Substitutions in a nanobody directed at the chloroplast ATP synthase epsilon chain

The starting design was a 117-residue nanobody modelled against the epsilon chain of chloroplast ATP synthase from Eustigmatophyceae.

Target sequence: MLITTNILATNRTITNWKVKEAVLPTTTGELGILPNHSRLLTALDIGVLRIKAENNWVPIVVLDGIAEIKDNNLKIIVRQVEELSDIKIDIDQAKKELDETIENLAKSNKQNEKLLNTINLKRSLARFQALSFAQSNSN

Starting nanobody: QVQLQESGGGLVQPGGSLRLSCAASGSISSKYIVGWYRQAPGKQREPVAISLSPSFMLYAEPVKGRFTISRDNAQNKVYLQMNSLKPEDTAVYYCWLYNLGEAENSWGQGTQVTVSS

Structure prediction before any mutation:
Amino acid sequence: MLITTNILATNRTITNWKVKEAVLPTTTGELGILPNHSRLLTALDIGVLRIKAENNWVPIVVLDGIAEIKDNNLKIIVRQVEELSDIKIDIDQAKKELDETIENLAKSNKQNEKLLNTINLKRSLARFQALSFAQSNSN
Amino acid sequence: QVQLQESGGGLVQPGGSLRLSCAASGSISSKYIVGWYRQAPGKQREPVAISLSPSFMLYAEPVKGRFTISRDNAQNKVYLQMNSLKPEDTAVYYCWLYNLGEAENSWGQGTQVTVSS
Repeated sequence: MLITTNILATNRTITNWKVKEAVLPTTTGELGILPNHSRLLTALDIGVLRIKAENNWVPIVVLDGIAEIKDNNLKIIVRQVEELSDIKIDIDQAKKELDETIENLAKSNKQNEKLLNTINLKRSLARFQALSFAQSNSN
Repeated sequence: QVQLQESGGGLVQPGGSLRLSCAASGSISSKYIVGWYRQAPGKQREPVAISLSPSFMLYAEPVKGRFTISRDNAQNKVYLQMNSLKPEDTAVYYCWLYNLGEAENSWGQGTQVTVSS
């Protein structure tokens, strides 16, 4: 049994993607979606959407949005996506950027700095996790 | 804001081990980044070990393979196991938590670690 996945973002549209499983980066934690999942509407945080297509997990970086699962239809609406081909840095550079965003976060004193640095951390972490996950899968 | 209390510091000979503990006054969840920083006299505070999640940790290069960060979310504690200690590890060690949901830092008061003969 498969899940029909549709992803709408400002920079990308993916339709009728038949997948075995999805793991969503919700605002309350990761949420696994298998076929015949009950109806659910949830908010998505900046993070890594993981989709099991055929025999491989595909990581996709997503920005804020929502997801609905209903009758094996998964609809994902987010601001932007970054597929692996969109990430122009290698895993070593991604780790350096992650380390930098952690330091900026640790140094933050003002609320506007904390909010911006939190967004930057979430993006850099998602990119690093996506690259790390792809490297593990490709063995 | 979560209050943090470190313990486990002290004087140890080169090659020795210490286990630092950090007790948090509130619940720690997967929405928290937890970590340890250190500051030697006259130097800037630097990261030592960061747990981005229960299964994903980053270590500073000088401590890789010697130090291990762990957390016990049920007991609201963060640990740093420090093995094969060197004089260069002498510093005040700080526990750090960051709440991703509220965008808030929490720092402990620090615990002194001294590695010398």

Numbering runs sequentially along each chain rather than following an antibody scheme. The nanobody lay mainly against a helical surface of the target. Its CDR2 covered target K95, L98, I102, L125 and F128, while CDR3 met I102, L105, A106, K114 and T118. CDR1 reached target T27, T28 and L121, and framework Y37 and P47 met target E103.

All structures and changes in binding were computed, and none was checked by measurement. Each candidate was compared with the best design so far, called the parent.

1. The substitution L58G, in CDR2, sharply lowered predicted binding. The leucine had rested against target K95 and L98, and with glycine no reliable complex was obtained. Removing the side chain probably left this patch uncovered and loosened the backbone. The parent was kept.

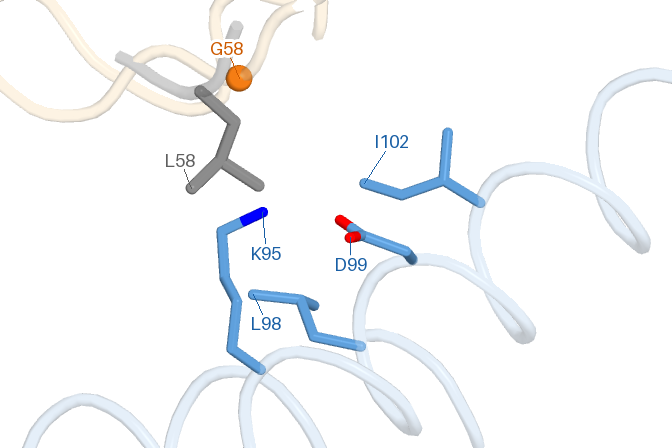
L58G is shown with the old side chain in gray, the new residue in orange, and target K95, L98, D99 and I102 in blue. Throughout, dashed lines are the polar contacts of just the one model drawn; some don't hold up in repeat predictions, and the text doesn't count them.

2. Next came Y98H, in CDR3, which left predicted binding about the same. Like tyrosine, histidine touched target L105 and hydrogen-bonded to T118, but it lost the packing against T118 and the bond to the K114 backbone. Elsewhere, the backbone of binder L100 bonded to target K122, and binder A103 met target T118, perhaps offsetting the losses. Y98H was not retained.

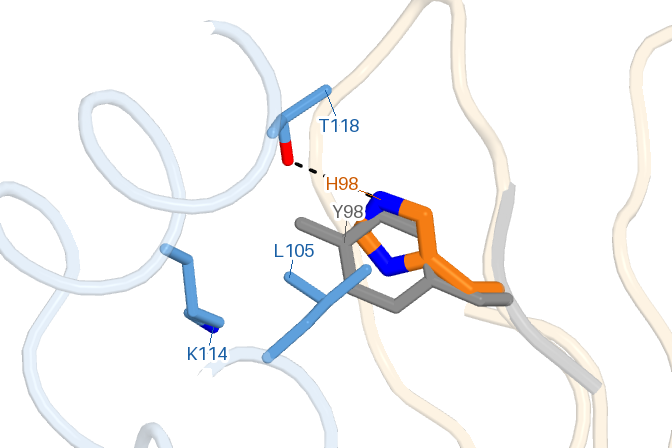
Y98H is shown with target L105, K114 and T118.

3. In the calculations, W96M appeared to compromise binding severely. This CDR3 tryptophan had spanned target I102, L105 and A106, and the methionine candidate could not be placed with confidence. A narrow, flexible chain presumably could not replace the broad ring. Tryptophan stayed.

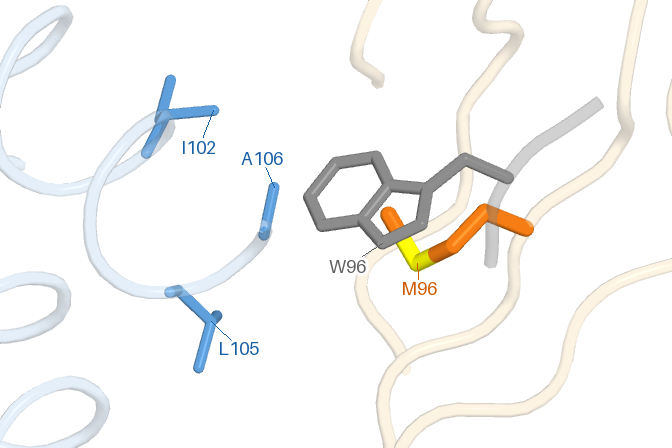
W96M is shown with target I102, L105 and A106.

4. Carrying Y98V, the nanobody was predicted to bind far better than the parent. Valine kept only the contact with target L105, giving up tyrosine's hydrogen bonds. Binder L100 and A103 gained the same contacts as with histidine, and binder K31 bonded to the target T26 backbone, while binder I50, L58 and A103 lost contact with target I102, L98 and K114, respectively. A compact hydrophobic residue may have let the loop settle better, although the contacts alone did not explain so large a gain. This candidate became the parent.

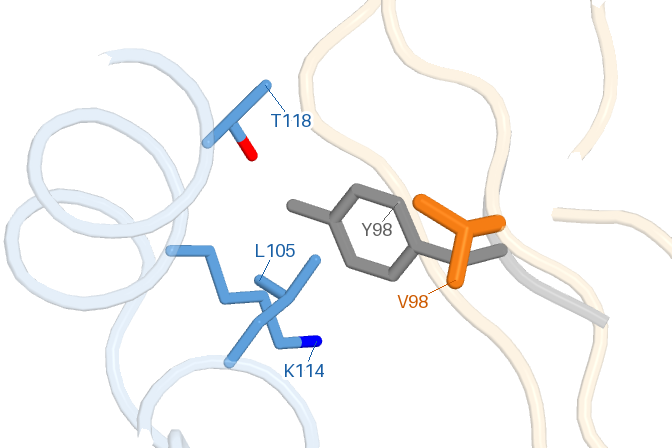
Y98V is shown with target L105, K114 and T118.

5. Against this parent, L58F was expected to lose heavily on binding. Leucine now touched only target K95, and phenylalanine yielded no dependable binding arrangement. A rigid, bulky ring may have fitted poorly beside the charged target residues K95 and D99. Leucine remained.

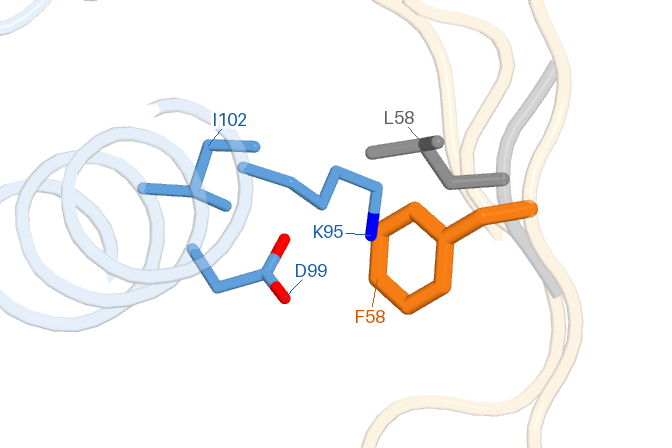
L58F is shown with target K95, D99 and I102.

6. With W96F, the modelled interaction was strongly disfavoured. No convincing complex emerged to replace the one in which tryptophan covered target I102, L105 and A106. Aromatic character alone was evidently insufficient, perhaps because a single ring covers less surface. The candidate was discarded.

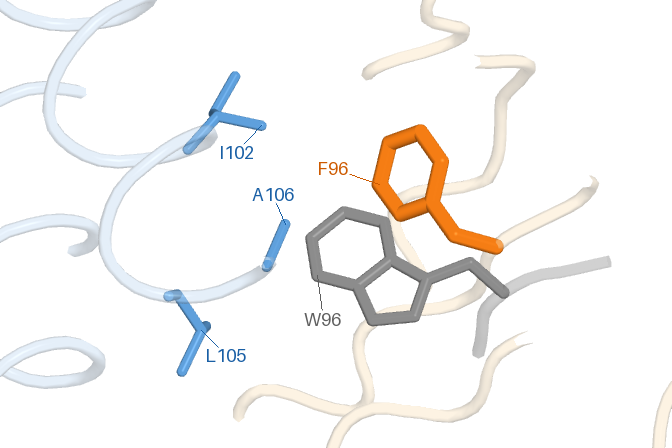
W96F is shown with target I102, L105 and A106.

7. When W96M was repeated in the Y98V background, predicted binding fell steeply. Tryptophan's packing on target I102, L105 and A106 again gave way to an uncertain placement, suggesting that the nearby valine had not relaxed the need for the large ring. The parent was unchanged.

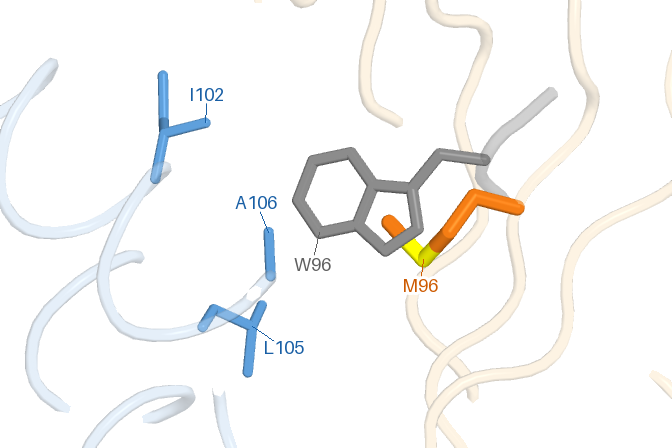
W96M in the Y98V background is shown with target I102, L105 and A106.

8. The following substitution, L58R, helped predicted binding. Where leucine had simply rested on target K95, arginine formed a salt bridge with target D99, and binder F56 regained contact with target L98. The charge pair apparently outweighed both the nearby positive charge of K95 and the loss of the bond from binder K31 to target T26. L58R was carried forward.

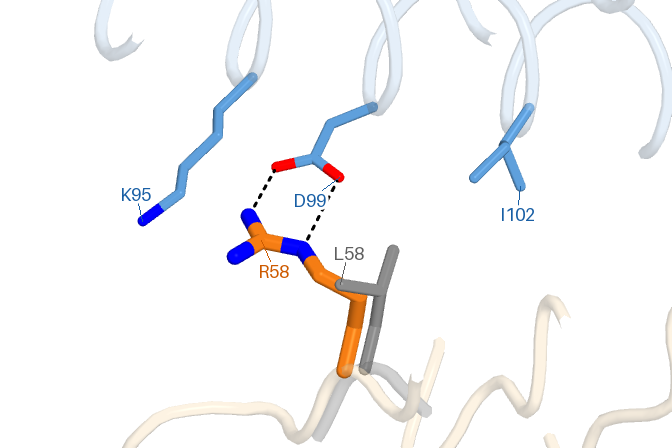
L58R is shown with target K95, D99 and I102.

9. According to the modelling, W96S weakened binding greatly, and the candidate had no well-defined position on the target. Small, polar serine could hardly be expected to cover the hydrophobic patch of target I102, L105 and A106 as tryptophan had. It was not adopted.

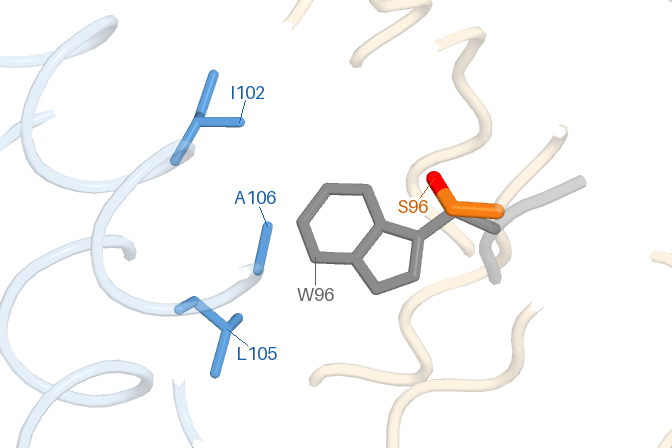
W96S is shown with target I102, L105 and A106.

10. With A103P in CDR3, the nanobody was predicted to bind worse than the parent. Proline preserved alanine's contacts with target L115 and T118, and added K114 and a backbone hydrogen bond to Q111. Binder I50, F56 and N105 also gained contacts, although binder L100 left target L121. These mostly added contacts did not account for the decline, which may have reflected proline's constraint on the loop. Alanine was kept.

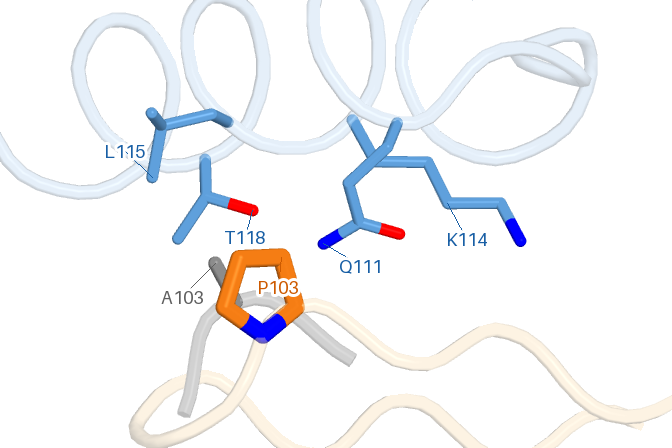
A103P is shown with target Q111, K114, L115 and T118.

11. Against the parent, the combination of L52I, N99D, A103D and N105T was a likely winner on predicted binding. In CDR2, isoleucine preserved leucine's packing on target L98 and I102. In CDR3, binder position 99 made no lasting contact before or after. Binder D103 kept target T118, lost L115 and formed a salt bridge with K122, while binder T105 packed against target L105, which asparagine had only grazed. Binder K31, F56 and L100 lost contacts with target T27, L98 and L121, respectively. The salt bridge and closer packing were plausible contributors, but no substitution was tested alone. All four entered the parent.

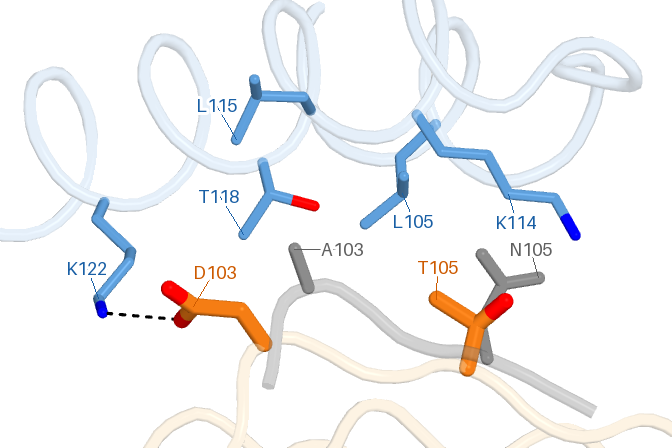
A103D and N105T are shown with target L105, K114, L115, T118 and K122.

12. Under the CDR3 substitution L100H, the computed interaction was heavily disfavoured, and no trustworthy complex was found. Leucine had bonded to target K122 through its backbone, which histidine shares, so that contact did not explain the result. The polar ring may have suited the surroundings of target L121 and L125 poorly. Leucine was retained.

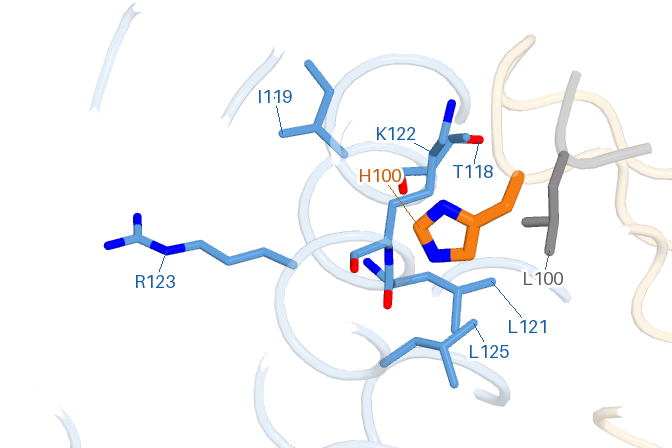
L100H, laid onto the parent's pose, is shown with target T118, I119, L121, K122, R123 and L125.

13. When I33M, I52Y, F56Y and T105L were made together, predicted binding dropped sharply. In the parent, binder I33 (CDR1) had touched target L121, I52 had touched L98 and I102, F56 had touched F128, and T105 had touched L105. The candidate could not be reliably positioned. Added bulk or hydroxyl groups may have disturbed these hydrophobic contacts, but no single substitution could be blamed. None was kept.

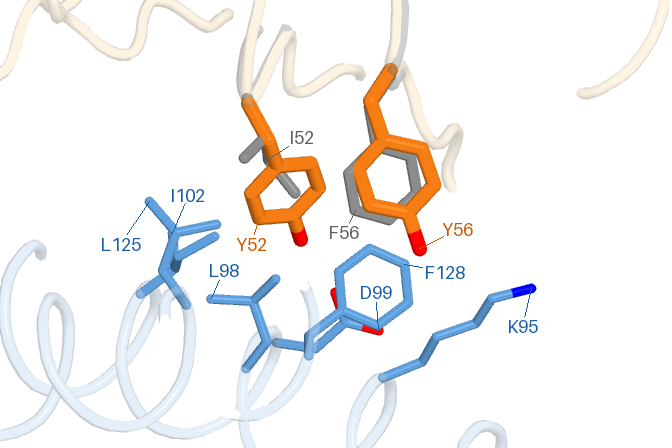
I52Y and F56Y, laid onto the parent's pose, are shown with target K95, L98, D99, I102, L125 and F128.

14. Taken alone, I52M hurt predicted binding. Methionine touched target L98 and I102 just as isoleucine had, so the contacts offered no explanation. Its flexible, unbranched chain may have fitted less snugly. Isoleucine stayed.

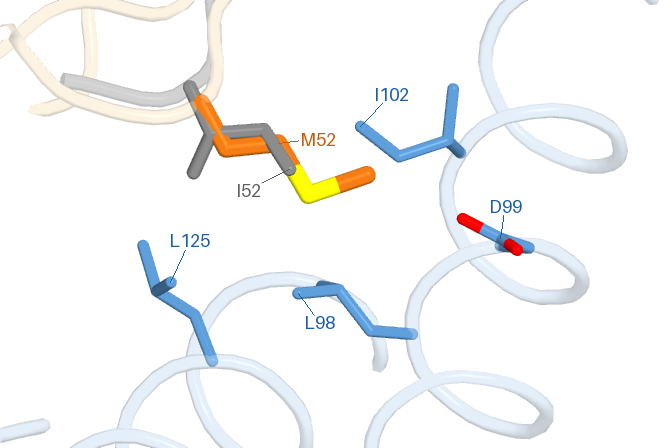
I52M is shown with target L98, D99, I102 and L125.

15. In the calculations, the reversion R58L appeared to compromise binding badly. Arginine had packed against target K95 and paired with D99, whereas leucine only brushed K95, D99 and I102, and binder I52 lost contact with target L98. This supported the inference that arginine anchored CDR2. The parent was kept.

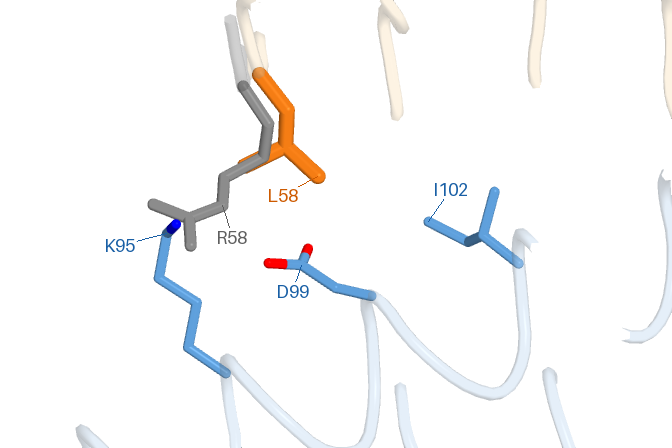
R58L is shown with target K95, D99 and I102.

The best design overall was candidate 11, carrying L52I, L58R, Y98V, N99D, A103D and N105T. Its interface was modelled with confidence, and its predicted binding was far better than that of the starting design.

Final nanobody: QVQLQESGGGLVQPGGSLRLSCAASGSISSKYIVGWYRQAPGKQREPVAISISPSFMRYAEPVKGRFTISRDNAQNKVYLQMNSLKPEDTAVYYCWLVDLGEDETSWGQGTQVTVSS

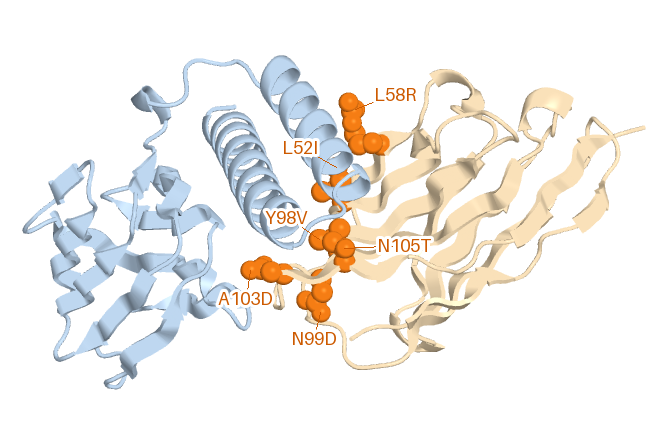
The final complex is shown with the target in pale blue, the nanobody in pale orange, and side chains that differ from the start as orange spheres.

For this target, the predictions favoured a hydrophobic centre flanked by complementary charges. At the centre, they called for tryptophan at binder position 96 over target I102, L105 and A106, compact valine at binder 98 against target L105, and a branched aliphatic residue at binder 52 against target L98 and I102. On the flanks, they favoured arginine at binder 58 opposite target D99 and, less certainly, aspartate at binder 103 opposite target K122. Binder I33, Y37, P47, F56, L100, T105 and W107 completed the interface. The substitutions to avoid, by these predictions, were smaller residues at binder 96, glycine, phenylalanine or a return to leucine at 58, methionine at 52, histidine at 100 and proline at 103.